# Side-chain preferences of an antibody Fv against a MoaD/ThiS family protein

The binder covers a strand surface and the adjoining loops of a MoaD/ThiS family protein from Chloroflexota. The heavy chain lies mainly across the strands, and the light chain meets a neighbouring loop. All structures and binding effects here are computed rather than measured, and they may be mistaken.

Target sequence: MQVNFYADLRPLAGGKTVDLNVSAPVTARQALASITRTRPALAEKIWTASGELYDHIHVFINGRQSVFLPQGMETPVQAEDTLDVFPPVGGGSER

Starting Fv: VH: EVQLQQSGPELVKPGASVKMSCKASGYDFTYSLMHWNKQSHGKSLEWIGYIFPVSDKTGYNHKFKGKATLTVDKSSSTAYMDVRTLTSEDSAVYYCGRQWLGNSFYWGQGTTLTVSS VL: DVLMTQTPLSLPVSLGDQASISCRSSQTLLSKNGINGLEWYLQKPGQSPKLLIYKASNRFSGVPDRFSGSGSGTDFTLKISRVEAEDLGVYYCFQLLYLPYTFGGGTKLEIK

Backbone model:
């Protein structure tokens, strides 16, 4: 599966896209955690000290924002799925 | 201000295809979902699908899979819907709609499609 | 597919009346994050639908405070505290939690 990082997260991820090999059922949370496990600077931007996703980090699963999905970050993901991870965005028409 | 300007009315024969457009302005087109909806004869609304412009990811209502195809041109901030194998049941007003963070929609003015022999 | 049932289908009112429109879903629209994926739209004659309420109870920018949304889970209500002529048209509830997204059948608010 592909996990894309945007803006300030991109250098911390080592590029815009990280490919994750999904061989077993995982959630979006588990997929993102797996990527950040080896990327401590990225992990610090994404996860609180208690291991929760920061409210200002927006995760899209196949174009749909996770907080508006029935299972949120516990949504199951497959090899063909795409995650898009956004940091806080400054300004613009998004409100 | 958010604006969605849809292409003009279409009169087409059964069996043809039509491609309608929705030009967006006033927001970052790349990071907002674009939805398409069908309204038959002013009575019912049906959701057709969405496209996420940044990744070209789509989700379709099973009723429209194979019937409608959603694409975008990011350079012109324009969404497209191609409707194929037209029948009289495809006669409707078709709306594009922008979804942003927080589930808000802005709708275009609609494109009237008339399929007639 | 999530079935959205609106009642009544037609709601005749006098100007100044309170109006109440019901929307019921065949499954819960409350996400794990505590957000209801439910919206209300008004389609005035000859116009496109316009958003009134999002997340079941939040008024969209510019919507008068006489409109209020309430409910959670499977039962939702739109209330208009004092109907004005500009409020006439067809009201739709819309769920955007489960694919495919689905609309209610509509409620026509009209002057008796």
């Amino acid at each position: 599966m592909q996990v894309n990082f945007y803006a300030d997260l991109r250098p911390l991820a080592g590029g815009k896209t990280v490919d994750l090999n999904v061989s077993a059922p995982v959630t979006a949370r588990q997929a993102l955690a797996s990527i950040t496990r080896t990327r401590p600077a990225l992990a610090e931007k994404i996860w609180t000290a208690s291991g929760e996703l920061y409210d200002h980090i927006h995760v899209f699963i196949n174009g749909r924002q996770s907080v508006f999905l029935p299972q949120g970050m516990e949504t199951p993901v497959q090899a063909e799925d795409t995650l898009d991870v956004f940091p806080p965005v400054g300004g613009g028409s998004e409100r | 201000e958010v604006q969605l300007q849809q292409s003009g009315p279409e009169l087409v024969k059964p069996g043809a295809s039509v491609k309608m457009s929705c030009k967006a302005s006033g927001y970052d087109f790349t990071y907002s979902l674009m939805h398409w909806n069908k309204q038959s004869h002013g009575k019912s609304l049906e959701w057709i699908g969405y496209i996420f412009p940044v990744s070209d990811k789509t989700g379709y209502n099973h009723k429209f899979k194979g019937k409608a195809t959603l694409t975008v041109d990011k350079s012109s901030s324009t969404a497209y819907m191609d409707v194929r194998t037209l029948t009289s049941e495809d006669s409707a007003v078709y709306y594009c709609g922008r979804q942003w963070l927080g589930n808000s929609f802005y709708w275009g003015q609609g494109t009237t499609l008339t399929v007639s022999s | 597919d999530v079935l959205m049932t609106q009642t009544p289908l037609s709601l005749p009112v006098s100007l100044g009346d309170q109006a109440s429109i019901s929307c019921r879903s065949s499954q819960t629209l409350l996400s794990k994050n505590g957000i209801n994926g439910l919206e209300w739209y008004l389609q005035k004659p000859g116009q496109s639908p316009k958003l009134l309420i999002y997340k079941a109870s939040n008024r969209f920018s510019g919507v008068p405070d006489r409109f209020s949304g309430s409910g959670s889970g499977t039962d939702f209500t739109l209330k208009i505290s004092r109907v004005e002529a500009e409020d006439l048209g067809v009201y739709y509830c819309f769920q955007l939690l489960y694919l495919p997204y689905t609309f209610g059948g509509g409620t026509k608010l009209e002057i008796k």

Numbering is sequential along each chain. Binder residues are marked heavy or light, and all others belong to the target. Each mutant is built on and compared with the working design, the best one so far.

## The strand surface and the Phe68 loop

The first mutant is heavy K57R + L101F. Heavy Lys57 rests on Asn62 and hydrogen bonds to the Glu80 backbone, while heavy Leu101 lies against His58, Phe60 and Gln65. The mutant ranks lower and is set aside. Its placement on the target is too uncertain to show which swap is responsible.

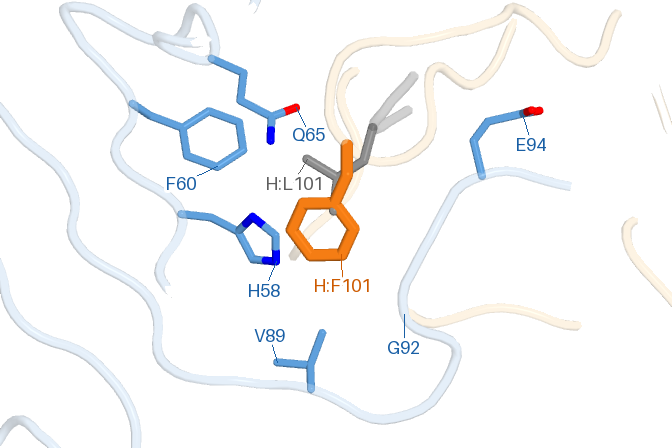
Heavy L101F near target His58, Phe60 and Gln65, with the old side chain gray, the new one orange and target residues blue. Dashes in these pictures mark polar contacts in a single prediction; the text goes by what most predictions agree on, which may be fewer bonds.

Light I35L + K55W alters two residues that both contact Phe68. Computed binding goes down sharply, and the starting design stays. No reliable binding arrangement emerges, so crowding of Phe68 by the bulky tryptophan is only a possibility.

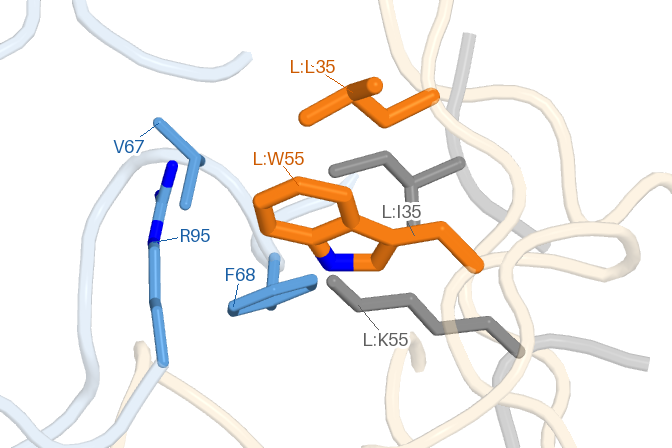
Light I35L + K55W with target Val67 and Phe68.

Heavy D28T + L101F + light I35V revisits the leucine on His58, Phe60 and Gln65 and the isoleucine on Phe68; heavy Asp28 has no lasting contact. This mutant is predicted to bind more tightly and becomes the working design. Heavy Phe101 spans His58, Phe60, Phe86 and Val89, while heavy Thr28 grazes Gly90 and light Val35 grazes Val67 and Phe68. An aromatic ring plausibly suits this hydrophobic patch, although no swap can be credited alone. The result also casts suspicion on heavy K57R in the first mutant.

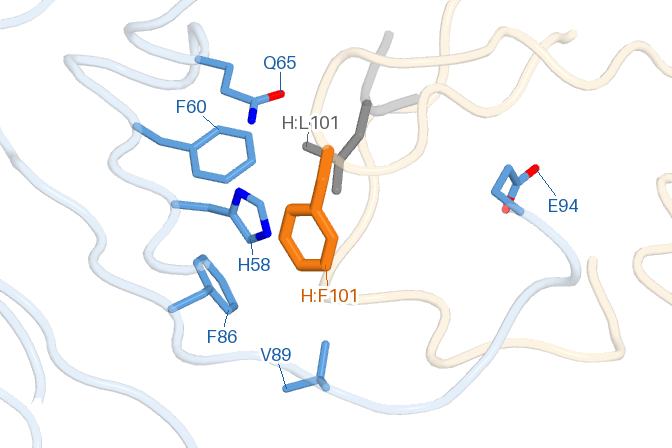
Heavy L101F among target His58, Phe60, Phe86 and Val89.

In heavy Y27W + light K32I, the original tyrosine brushes Gly91, and the lysine contacts Gln71 and makes a backbone hydrogen bond with Pro70. The modelled interaction gets stronger, so both swaps are carried forward. Light Ile32 keeps the lysine's contacts, heavy Trp27 has no stable partner, and heavy Tyr31 leaves Tyr6. These contacts do not explain the gain.

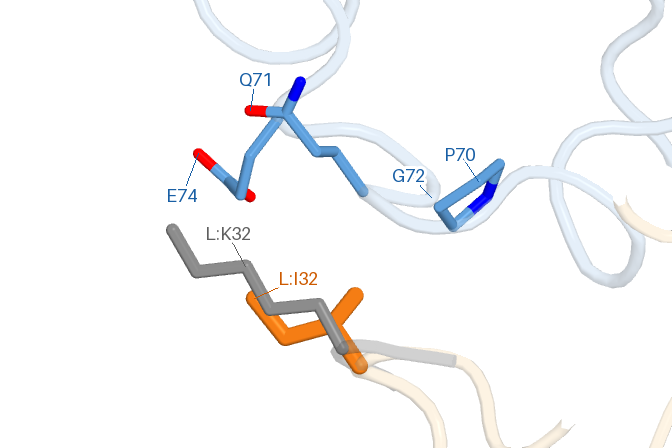
Light K32I beside target Pro70 and Gln71.

## The strand edge and the Arg64–Pro70 stretch

Heavy S55K replaces a serine that only skims Asp84. The swap is predicted to be deleterious and is dropped. The lysine brushes Asn4, Tyr6 and Asp84 without forming a salt bridge, and light Tyr101 loses its hydrogen bond to Arg64. A nearby carboxylate seems insufficient reason to add a long, flexible cation.

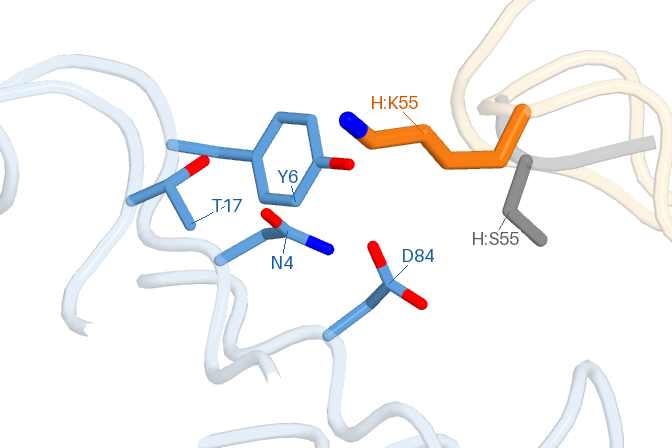
Heavy S55K near target Asn4, Tyr6 and Asp84.

Light L97F changes a leucine that nestles against Phe68, Leu69 and Pro70 while its backbone hydrogen bonds to Arg64. It ranks lower, so leucine stays. Phenylalanine still reaches Phe68 and Pro70 but loses Leu69 and the hydrogen bond, suggesting that the rigid ring fits this loop less well.

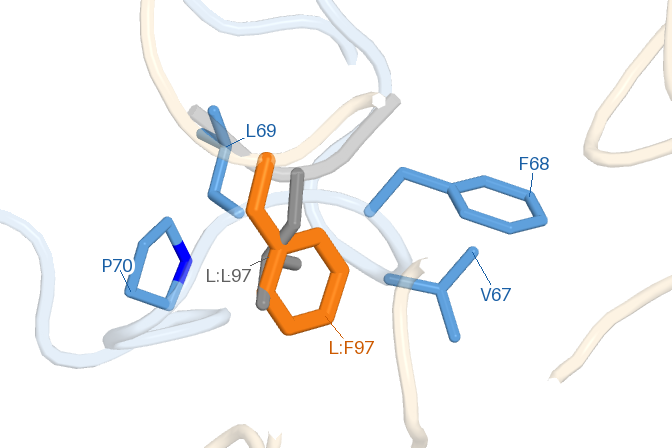
Light L97F against target Phe68, Leu69 and Pro70.

The next mutant is heavy W27Y + S55K + K57R. Heavy Trp27 has no regular contact, heavy Ser55 skims Asp84, and heavy Lys57 rests on Asn62. It is predicted to bind much more weakly and is discarded. The arginine adds a hydrogen bond to Thr82 and the restored tyrosine brushes Gly91, but the bond from light Tyr101 to Arg64 disappears again. The drop exceeds that of heavy S55K alone, so one or both of the other swaps probably add to the cost.

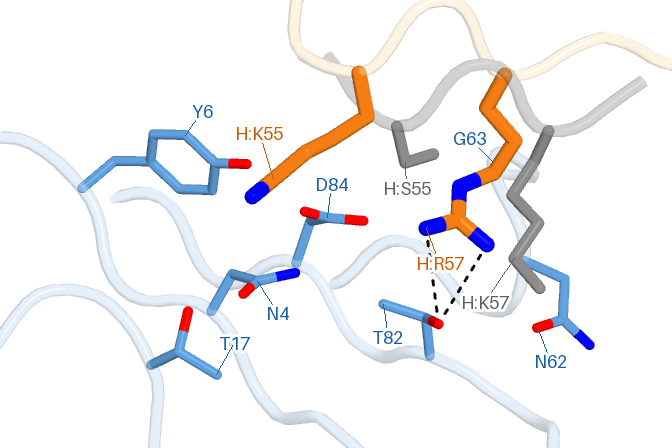
Heavy S55K + K57R near target Tyr6, Asn62, Thr82 and Asp84.

Heavy S55G + light L97V + L99I changes the serine near Asp84, the leucine on Phe68, Leu69 and Pro70, and another leucine lying against Arg64. Computed binding goes down, and none is kept. The glycine has no steady partner, and light Ile99 still contacts Arg64. Light Val97 keeps its backbone bond but gives up Phe68 and Leu69, and light Tyr101 lets go of Arg64. Valine may be too short to cover the loop.

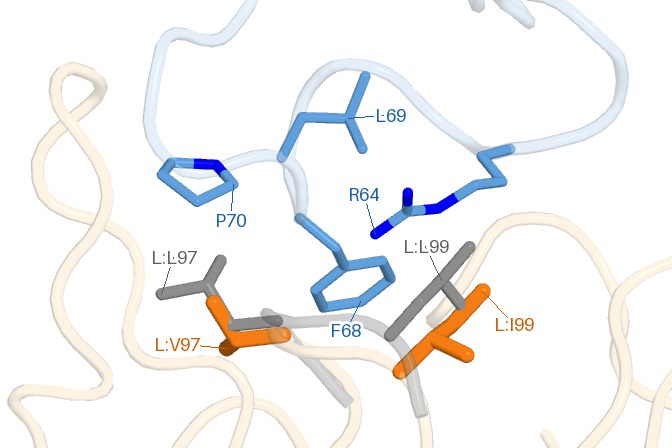
Light L97V + L99I with target Arg64, Phe68, Leu69 and Pro70.

Light L97G + Y101D removes that loop-covering leucine and the tyrosine that hydrogen bonds to Arg64. The modelled interaction gets weaker, leaving the working design unchanged. Light Asp101 forms a salt bridge with Arg64, and hydrogen bonds appear elsewhere, but the glycine hardly meets the loop and light Leu99 slips off Arg64. The polar gains apparently fail to repay the lost packing.

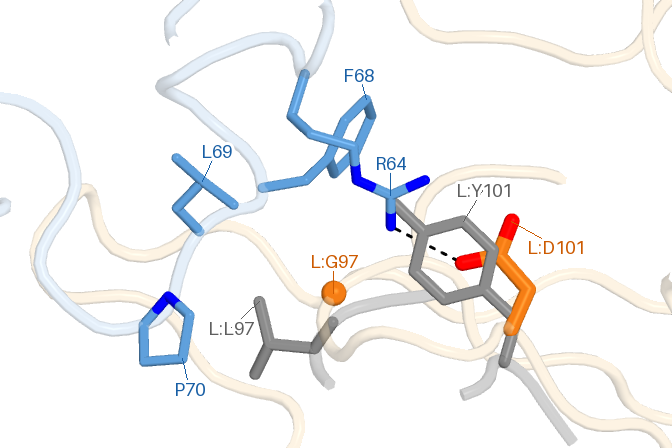
Light L97G + Y101D with target Arg64, Phe68, Leu69 and Pro70.

## The charged residues Arg64 and Glu94

Before heavy R98E + light L99S, the arginine forms a salt bridge with Glu94 and the leucine lies against Arg64. The mutant ranks far lower and is rejected. Heavy Glu98 finds no consistent partner, and light Ser99 scarcely reaches Arg64. Either the charge reversal near Glu94 or the loss of hydrophobic cover could account for this.

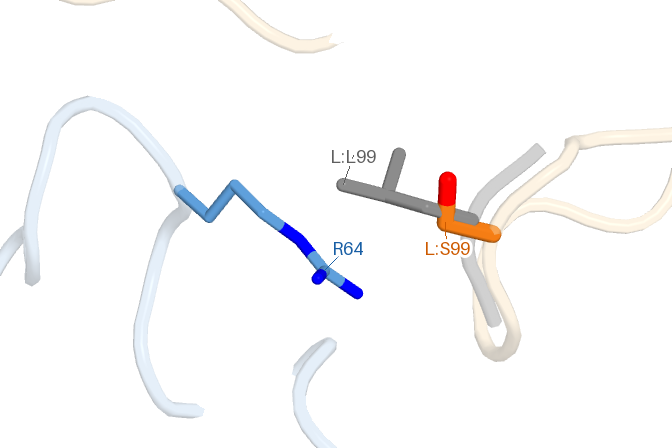
Light L99S beside target Arg64.

Light L99E changes only the leucine on Arg64. This swap is predicted to be strongly deleterious, so leucine remains. The glutamate keeps contact with Arg64 and adds a salt bridge. Partly burying a carboxylate may cost more in lost hydration than the ion pair returns, whereas leucine can cover the arginine's hydrocarbon stem without that penalty.

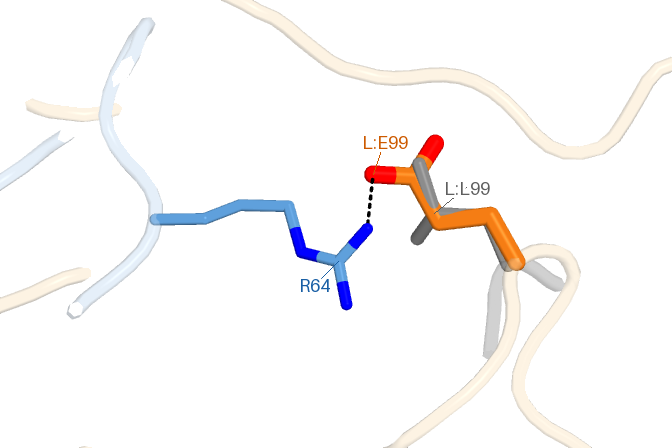
Light L99E beside target Arg64.

## Around Phe60 and Pro70

Heavy F52T + light Y98V shrinks a phenylalanine covering Phe60, Gly63, Asp84 and Phe86, and a tyrosine resting on Pro70. The mutant is predicted to bind more weakly and is not retained. Heavy Thr52 keeps Phe60 and hydrogen bonds to the Gly63 backbone but loses Asp84 and Phe86, while light Val98 only grazes Pro70. The broad faces of the rings probably matter more than the new bond.

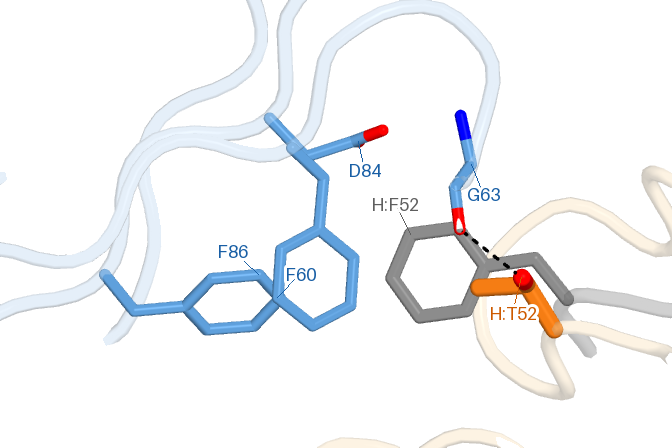
Heavy F52T with target Phe60, Gly63, Asp84 and Phe86.

In heavy Y50F + F101M, the original tyrosine hydrogen bonds to the Asn62 backbone and leans on Gly63 and Arg64; the phenylalanine covers His58, Phe60, Phe86 and Val89. The pair is predicted to be about neutral, and the working design stands. Heavy Phe50 keeps the packing without the hydrogen bond, and heavy Met101 keeps all but Val89. Unless the effects cancel, hydrophobic coverage appears to be the main requirement at both positions.

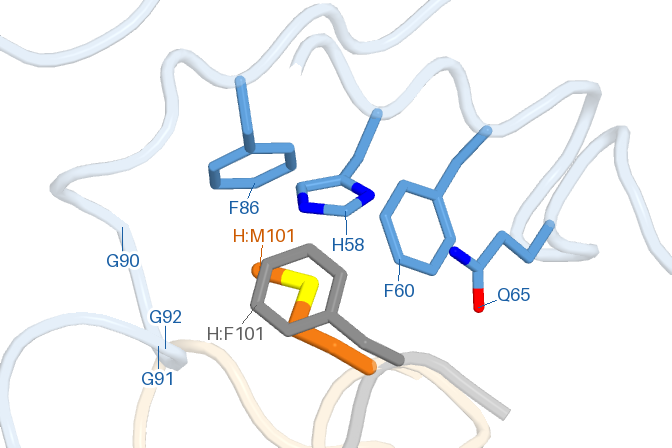
Heavy F101M among target His58, Phe60 and Phe86.

Heavy L33T replaces a leucine lying against Phe60. Computed binding goes up, and the mutant becomes the working design. Threonine makes only glancing contact with Phe60 and Gly63, so added packing cannot explain the gain. A smaller side chain may leave the neighbouring rings more room to settle.

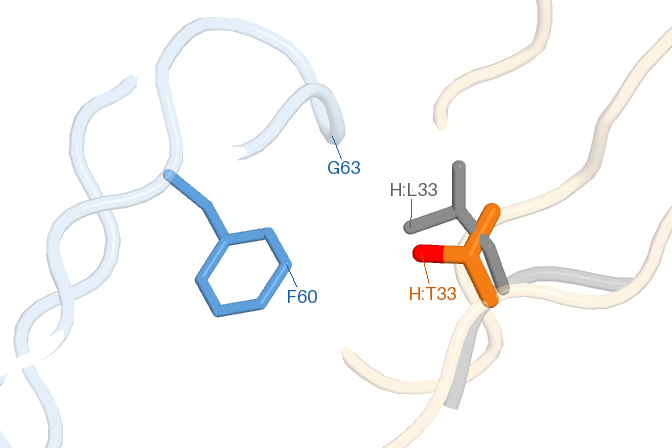
Heavy L33T near target Phe60 and Gly63.

Heavy S104D + light S31Y + Y98W changes a serine that brushes Glu94, along with a serine and a tyrosine that both contact Pro70. The modelled interaction gets much weaker, and all are dropped. Light Tyr31 spreads from Val67 to Pro70 and light Trp98 stays on Pro70, but light Leu97 loses Phe68 and Leu69. Heavy Asp104 has no lasting contact. The larger rings may displace the leucine, and the aspartate may repel Glu94.

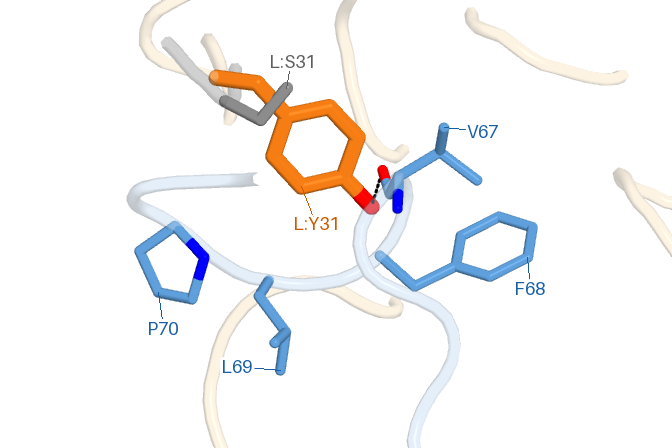
Light S31Y along target Val67, Phe68, Leu69 and Pro70.

Heavy T33I + F52D + light L97F alters the threonine grazing Phe60 and Gly63, the ring covering Phe60 through to Asp84 and Phe86, and the leucine on the Phe68 loop. It ranks far lower and is discarded. No dependable arrangement is found. Light L97F is already unfavorable alone, and a carboxylate beside Asp84 and the aromatic patch plausibly adds to the penalty.

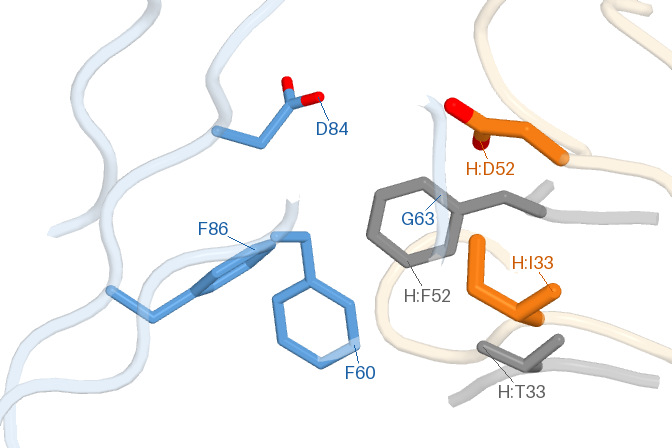
Heavy T33I + F52D, overlaid on the earlier design's pose, with target Phe60, Gly63, Asp84 and Phe86.

## The whole interface

The best design carries heavy Y27W + D28T + L33T + L101F and light K32I + I35V. It ranks far higher than the start, and its predicted interface is moderately confident.

Final Fv: VH: EVQLQQSGPELVKPGASVKMSCKASGWTFTYSTMHWNKQSHGKSLEWIGYIFPVSDKTGYNHKFKGKATLTVDKSSSTAYMDVRTLTSEDSAVYYCGRQWFGNSFYWGQGTTLTVSS VL: DVLMTQTPLSLPVSLGDQASISCRSSQTLLSINGVNGLEWYLQKPGQSPKLLIYKASNRFSGVPDRFSGSGSGTDFTLKISRVEAEDLGVYYCFQLLYLPYTFGGGTKLEIK

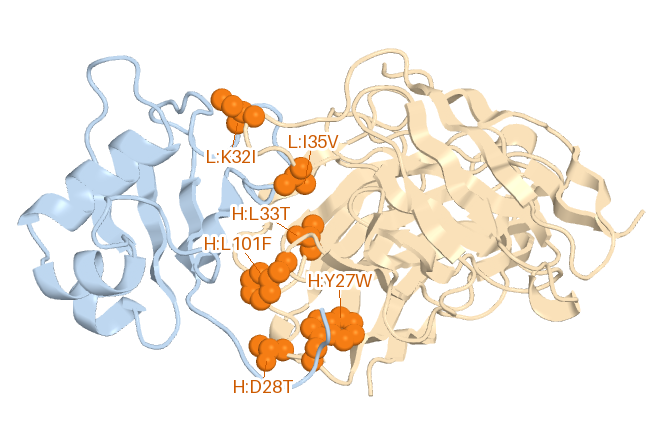
The final complex, with the target pale blue, the binder pale orange and side chains that differ from the start as orange spheres.

The predictions favor broad hydrophobic coverage of His58, Phe60 and Phe86, with a ring at heavy 52, phenylalanine or perhaps methionine at heavy 101, and the smaller threonine at heavy 33. Heavy 50 suits an aromatic residue against Gly63 and Arg64. Along the Arg64–Pro70 stretch, they favor leucines at light 97 and 99, with light Tyr98 on Pro70 and light Tyr101 hydrogen bonding to Arg64.

They disfavor lysine at heavy 55, phenylalanine at light 97 and glutamate at light 99. Less certainly, because these swaps come in combinations, they argue against arginine at heavy 57, extra bulk around Phe68 and Pro70, and acidic residues facing Asp84 or Glu94. On this surface, trading close hydrophobic packing for a new salt bridge or hydrogen bond is repeatedly predicted to weaken binding.